A binder at this site has to satisfy two kinds of chemistry at once: a strand edge that offers backbone hydrogen bonds, and neighbouring helices that mix hydrophobic side chains with charged ones. The target is a PqqD family chaperone of lasso peptide biosynthesis from Nocardia, and the binder is a nanobody.

Target sequence: MDTTTPRPGLSFVRTEYGGVVLDLKQGEYWRLNPVGAEVFASLLAGDAADPVAAVLDRFDVDAVTAQRDVAELVSHLRAVGLVPS

Starting nanobody: EVQLVESGGGVVQPGGSLRLSCAASGFTVSSTPLYWYRQAAGIERELIAAISVLGETFYVDSVKGRFTISRDNSENTMYLQMNSLRAEDTGLYYCARANFPSKFLIPFSKGNYSWGQGTLVTVSS

In silico complex, binder last:
């Protein structure tokens, strides 16, 4: 069963631009643009979250674009180790 | 094979300018976040600038307003325009790319980059 919940050990901070994900133990961070920040925040909320709906509510994009962008972002978060494979 | 090759370093007086180039092969400069780092002797490489897949730029405070990161897709090359150079800008300048691209984030995870070999900039009277 796949999960989209970010791994433990991360801190998330919203910024004026979007957001920052911090891994203080490894000394690494990722700057998220506005769309990325909304998706990541939604993933942190767990099973009740709907990141596609969050994008549609906040940004002027169509549903097909939002679905593709969320899937692509989740795939990249897995590749960089922020979401477990 | 992914390669990044820096050039354009040299000796310049304080207040001077240089433009560094980072020629890329094995990937397209617009497909991934790109970075400039610098390394003074005996110190870890420090971030100076980044550019996202979407072209959004980020600069550390010490270079903001003096340095400009850019890229040229037709030449498959990233640039760093360095103006108003100071003695503390002396160092070995590296370009890098993120190994796992996304248009929604810029990773600052040095273990997950591909690196160039560096080009030396010396700011000296």
């Amino acid at each position: 069963m796949d999960t989209t919940t970010p791994r433990p050990g991360l801190s998330f901070v919203r910024t004026e631009y979007g957001g920052v994900v911090l891994d203080l133990k490894q000394g690494e961070y990722w700057r998220l643009n506005p769309v990325g920040a909304e998706v990541f925040a939604s993933l942190l909320a767990g099973d009740a979250a709907d990141p596609v709906a969050a994008v549609l509510d906040r940004f002027d994009v169509d549903a097909v674009t939002a679905q593709r962008d969320v899937a692509e972002l989740v795939s990249h978060l897995r590749a960089v180790g922020l979401v477990p494979s | 094979e992914v390669q990044l090759v820096e050039s354009g370093g040299g000796v310049v007086q304080p207040g001077g300018s240089l433009r560094l180039s980072c020629a890329a092969s094995g990937f397209t400069v617009s497909s991934t976040p790109l970075y400039w780092y610098r390394q003074a002797a005996g110190i870890e490489r420090e971030l100076i600038a980044a550019i996202s897949v979407l072209g959004e730029t980020f600069y550390v405070d010490s270079v903001k307003g003096r340095f400009t990161i850019s890229r040229d897709n037709s030449e498959n090359t990233m640039y760093l325009q360095m103006n108003s150079l100071r003695a503390e800008d002396t160092g070995l300048y590296y370009c890098a790319r993120a190994n796992f691209p996304s248009k929604f984030l810029i990773p600052f995870s040095k273990g997950n980059y591909s690196w160039g070999q560096g080009t030396l900039v010396t700011v000296s009277s």

Every structure here is computed, and every binding outcome is inferred from those structures rather than measured. Numbering is sequential along each chain, not by an antibody scheme.

The starting nanobody meets the target mainly through its CDR3 loop, whose Phe104, Ile106 and Phe108 pair backbone to backbone with target Asn33, Arg31 and Tyr29. Each mutant is made from, and compared with, the best nanobody so far, called the template.

Problem: What do P101I and S102N do together in CDR3?

Solution: The mutant is a far poorer predicted binder. In the template, Pro101 makes a backbone hydrogen bond to target His76, and Ser102 rests against the same residue. The mutant cannot be placed reliably on the target, and neither change can be blamed alone.

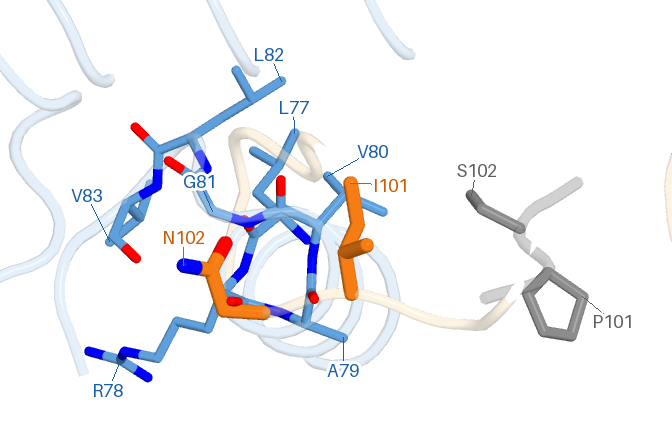
P101I and S102N overlaid on the template pose near target Leu77, Ala79 and Val80, with old side chains gray, new ones orange and target residues blue. Dashes in these pictures mark polar contacts in a single prediction; a bond that most other predictions lack is treated as absent in the text.

Problem: How do P101R and S102T fare?

Solution: They are predicted to impair binding greatly. Both His76 partners are again replaced, and no dependable binding geometry emerges. Losing proline's rigidity or crowding position 102 could each be responsible.

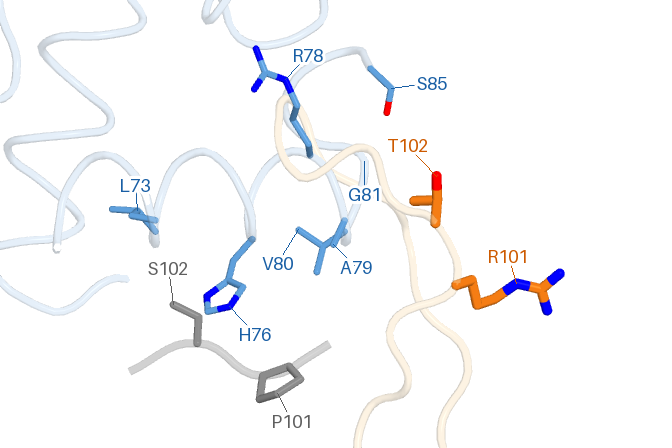
P101R and S102T overlaid on the template pose near target Leu73, His76 and Val80.

Problem: What does S102I do alone?

Solution: It gives a much poorer predicted binder, whose position on the target is uncertain. Changing Ser102 is thus enough to do harm, perhaps because the space beside target His76 suits a small polar residue and not a branched hydrophobic one.

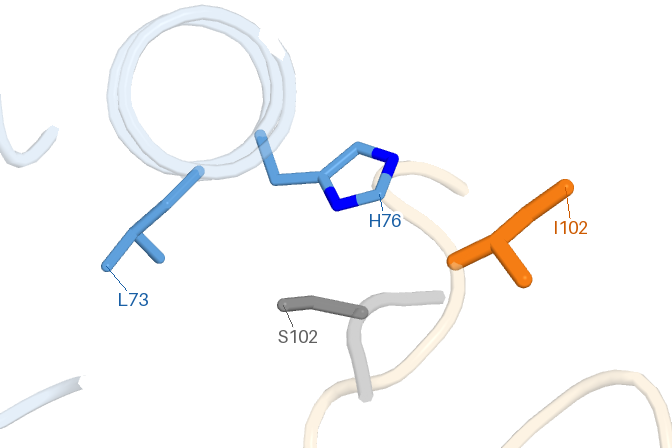
S102I overlaid on the template pose beside target Leu73 and His76.

Problem: What follows from I106M, in the paired stretch of CDR3?

Solution: This change is predicted to improve binding and enters the template. Met106 keeps the backbone bond to target Arg31. Next door, binder Leu105 gains packing against target Trp30 and Leu77, while binder Lys103 no longer lies near the like charge of target Arg68. A flexible, unbranched side chain may let the loop settle more closely.

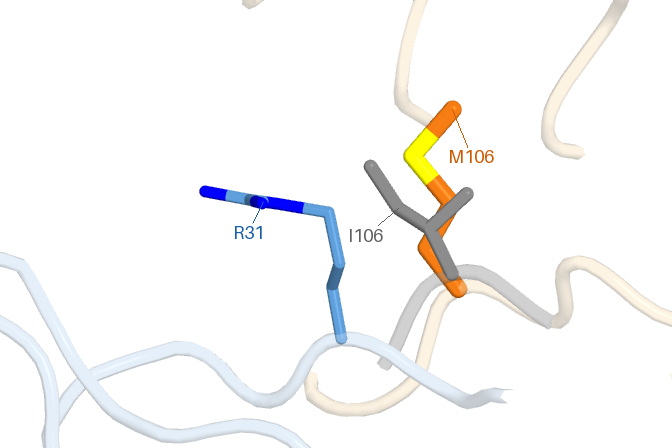
I106M beside target Arg31.

Problem: How does N112D, later in CDR3, affect the design?

Solution: Predicted binding is greatly impaired. Asn112 only grazes target Trp30 and Val80, yet with aspartate there is no trustworthy model of the complex. The two side chains are similar in shape, which suggests that negative charge is costly here.

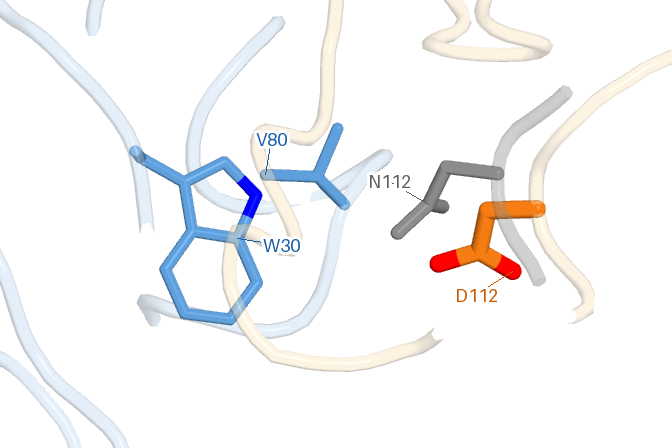
N112D overlaid on the template pose near target Trp30 and Val80.

Problem: What about N112L?

Solution: This mutant is a better predicted binder and becomes the template. Leu112 packs against target Val80, although binder Pro107 loses its packing with target Trp30. Leucine is a natural neighbour for valine, but that contact need not be the whole explanation.

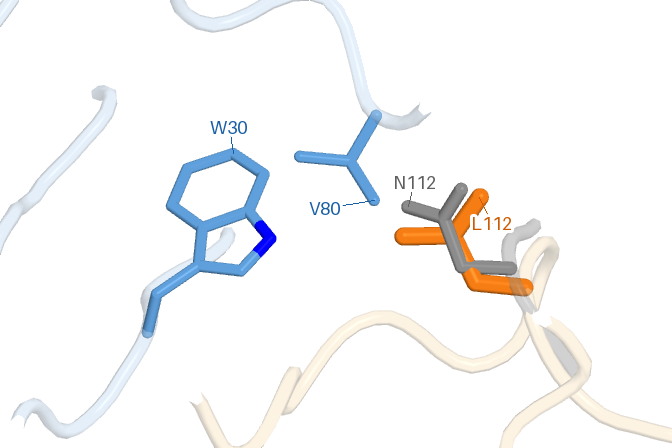
N112L near target Trp30 and Val80.

Problem: What happens with T32Y in CDR1 and F100I in CDR3?

Solution: The pair is predicted to improve binding, and both changes are carried forward. Position 32 has no stable target contact before or after. Phe100 lies against target Ala79 and Val80, whereas Ile100 lies against His76 and Val80. Binder Pro101 trades its hydrogen bond to His76 for packing, Leu105 also reaches His76, and Pro107 regains target Trp30. The loop appears to fit the helix more snugly, though the credit cannot be divided between the changes.

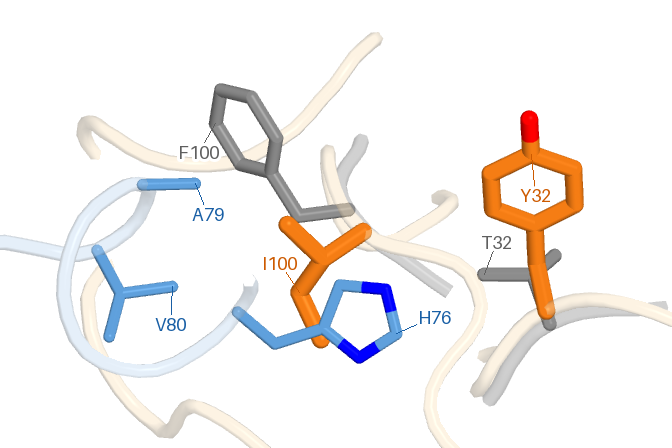
T32Y and F100I, with target His76, Ala79 and Val80.

Problem: How do I100L and S102Q compare with the template?

Solution: They make a far poorer predicted binder. The template residues both touch target His76, and their replacements leave the binding geometry unresolved. Enlarging Ser102 is a plausible cause given S102I, but I100L may contribute.

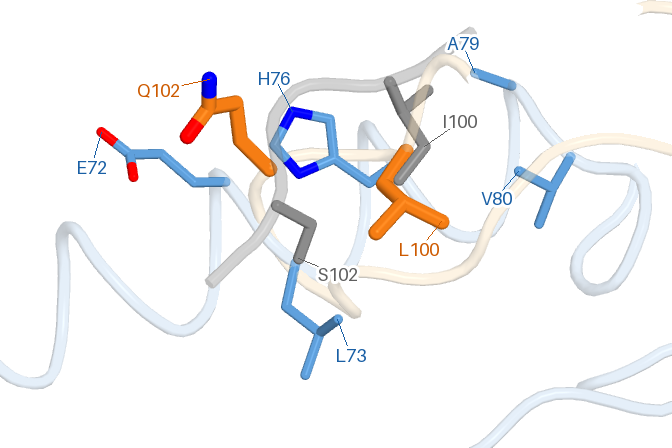
I100L and S102Q overlaid on the template pose near target Glu72, His76 and Val80.

Problem: What is the effect of F108L with S109G in CDR3?

Solution: The result is a poorer predicted binder. Leu108 retains the backbone bond to target Tyr29 and the packing against Tyr29 and Arg31. Gly109 gives up serine's hydrogen bond to target Glu28 and only brushes the strand. Binder Leu112 also loses its packing with target Val80, while Ser102 gains a hydrogen bond to target His76. The lost bond or the lost aromatic ring could matter.

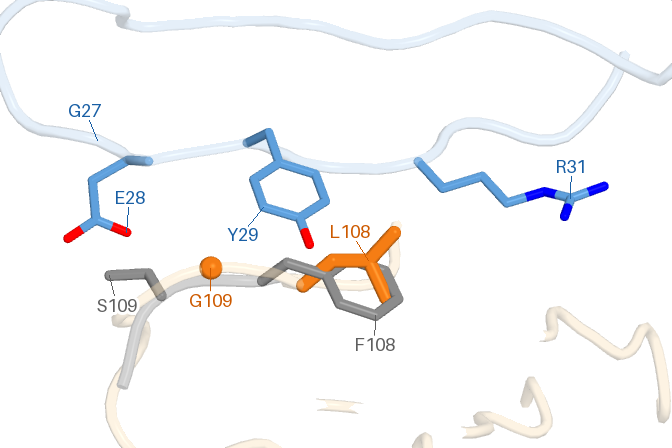
F108L and S109G beside target Glu28, Tyr29 and Arg31.

Problem: What does K103Y do in CDR3?

Solution: It is predicted to impair binding severely. Lys103 makes a backbone hydrogen bond to target Asn33, whereas Tyr103 hydrogen-bonds to and packs against target Asp69. Positive charge may suit this spot, since lysine forms a salt bridge with Asp69 in the starting design, though not in the current template.

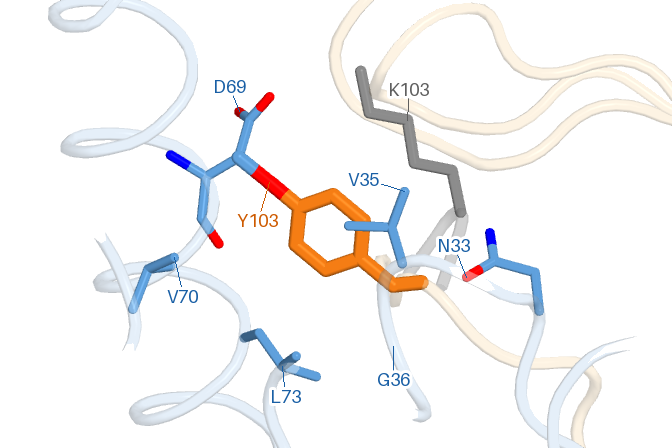
K103Y near target Asn33, Val35 and Asp69.

Problem: How does S109N fare?

Solution: Predicted binding is about the same, so the template keeps serine. Asn109 reproduces both the hydrogen bond and the packing with target Glu28, suggesting that either small polar side chain serves.

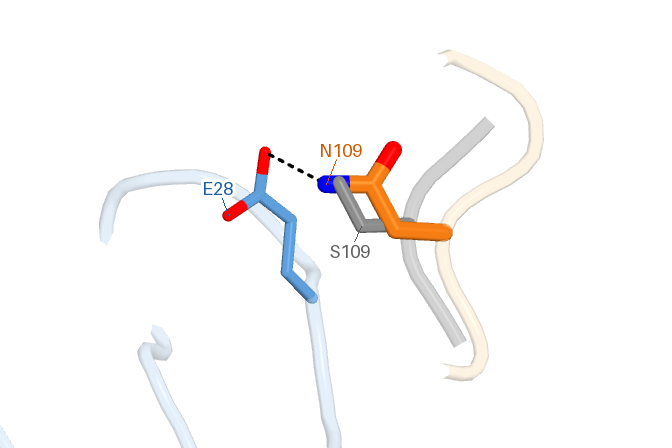
S109N beside target Glu28.

Problem: What comes of L112K?

Solution: The mutant is a comparable predicted binder, and leucine stays. Lys112 loses the packing against target Val80 and finds no lasting partner. That contact therefore seems dispensable, and contacts alone do not explain why lysine matches leucine.

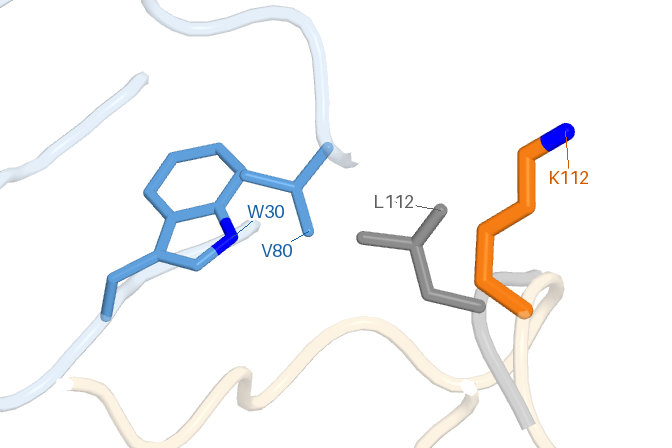
L112K near target Trp30 and Val80.

Problem: How does the design respond to L105G in CDR3?

Solution: It becomes a much poorer predicted binder, with no reliable placement. Leu105 sits among target Trp30, Leu32, His76 and Leu77, bridging strand and helix. Glycine would leave that largely hydrophobic pocket empty and probably loosen the loop.

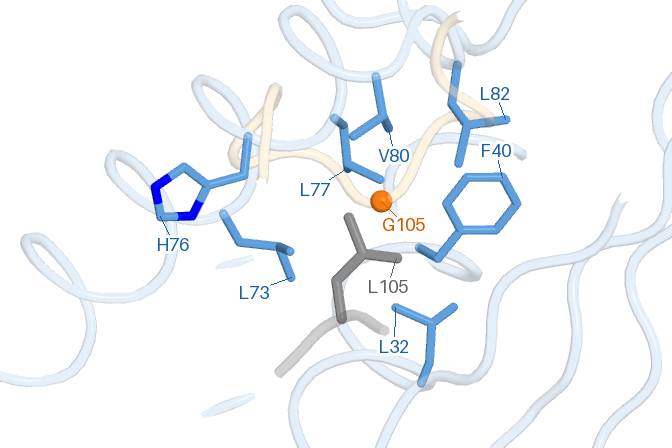
L105G overlaid on the template pose near target Leu32, His76 and Leu77.

Problem: What do P101Y and F108G do together?

Solution: They are predicted to impair binding sharply. The changes remove the proline against target His76 and the ring against target Tyr29 and Arg31, and the modelled complex becomes uncertain. Either loss might suffice.

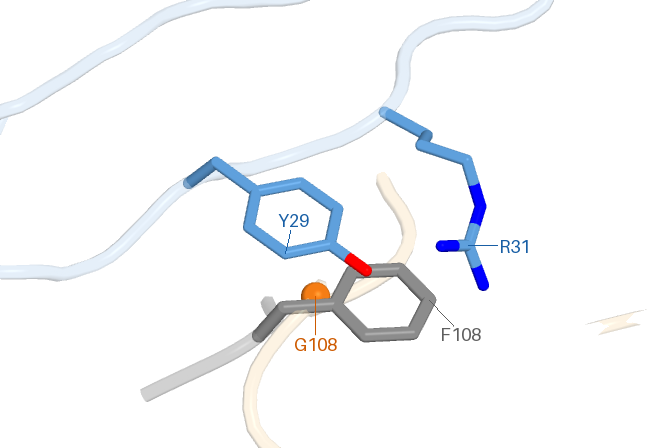
F108G beside target Tyr29 and Arg31.

Problem: What is the effect of F104Q in CDR3?

Solution: A far poorer predicted binder results, lacking a well-defined pose. Besides its backbone bond, Phe104 packs against target Asn33, Val35, Asp69 and Leu73. A polar amide is probably a poor cover for the valine and leucine.

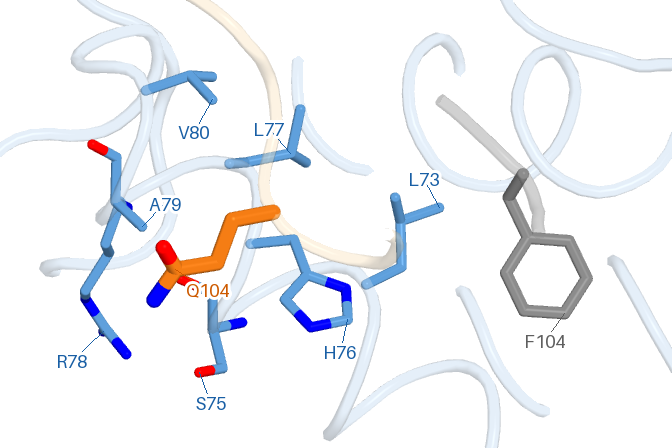
F104Q overlaid on the template pose, with target Leu73, His76 and Leu77.

Problem: What is the effect of F104M?

Solution: Predicted binding is essentially unchanged, and phenylalanine stays. Met104 keeps the backbone bond and all the packing except that with target Val35. Binder Pro101 loses its packing with target His76, and Lys103 its bond to target Asn33. Hydrophobic bulk seems to matter more here than aromaticity.

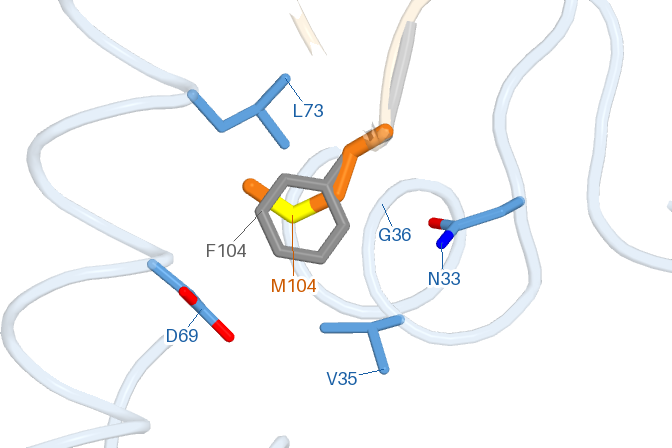
F104M among target Asn33, Val35, Asp69 and Leu73.

Problem: What happens with F58Q in CDR2 and F108D in CDR3?

Solution: Together they greatly impair predicted binding, leaving no credible placement. Both phenylalanines lie against target Arg31, and Phe108 also covers Tyr29. Aspartate could in principle pair with arginine, but this patch may prefer broad nonpolar surfaces. The two changes are not separated.

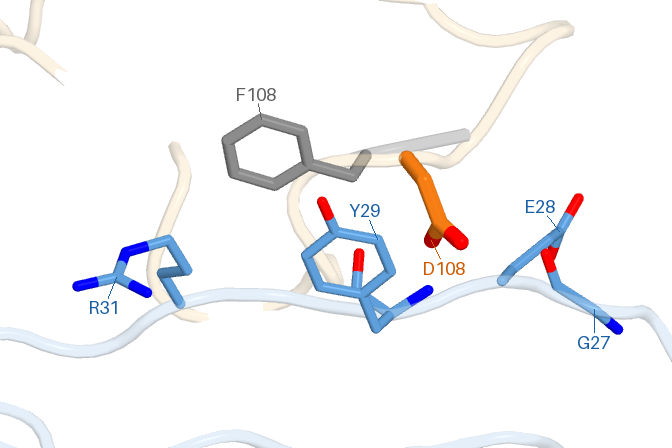
F108D overlaid on the template pose near target Glu28, Tyr29 and Arg31.

Problem: How does M106Q fare?

Solution: The mutant is a much poorer predicted binder, and its pose is unsettled. Met106 bonds to target Arg31 through its backbone, as glutamine also could, so the contacts do not explain the loss. Since isoleucine also supports the pairing, a nonpolar side chain may help shape the loop.

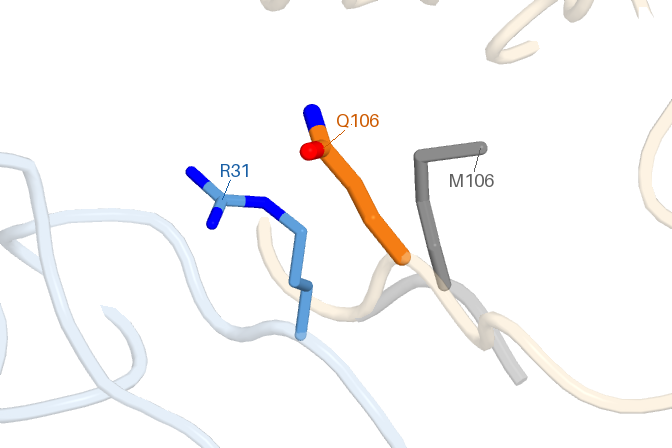
M106Q beside target Arg31.

The best design carries T32Y, F100I, M106 from the change I106M, and N112L. It is a far better predicted binder than the start, with a confidently modelled interface.

Final nanobody: EVQLVESGGGVVQPGGSLRLSCAASGFTVSSYPLYWYRQAAGIERELIAAISVLGETFYVDSVKGRFTISRDNSENTMYLQMNSLRAEDTGLYYCARANIPSKFLMPFSKGLYSWGQGTLVTVSS

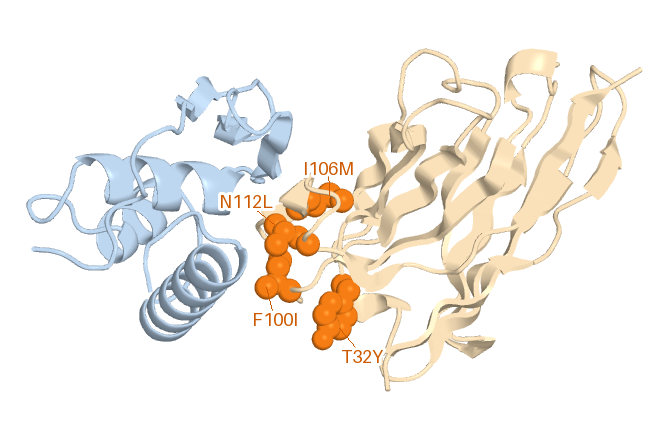
The final complex, with the target pale blue, the binder pale orange and side chains that differ from the start as orange spheres.

The predictions favor a CDR3 that pairs its backbone at positions 104, 106 and 108 with target Asn33, Arg31 and Tyr29, and carries hydrophobic side chains along that stretch: phenylalanine or methionine at 104, leucine at 105 and methionine at 106. Against the target helix bearing His76 and Val80, they favor a small serine at 102, alongside Ile100 and Pro101. Those last two, like the Phe58 and Phe108 rings on target Arg31, are supported only by paired changes. Lysine is preferred to tyrosine at 103, serine or asparagine at 109 can bond to target Glu28, and 112 accepts leucine or lysine. The predictions argue against enlarging 102, placing glutamine at 104 or 106, stripping the side chain from 105, or putting a negative charge at 112.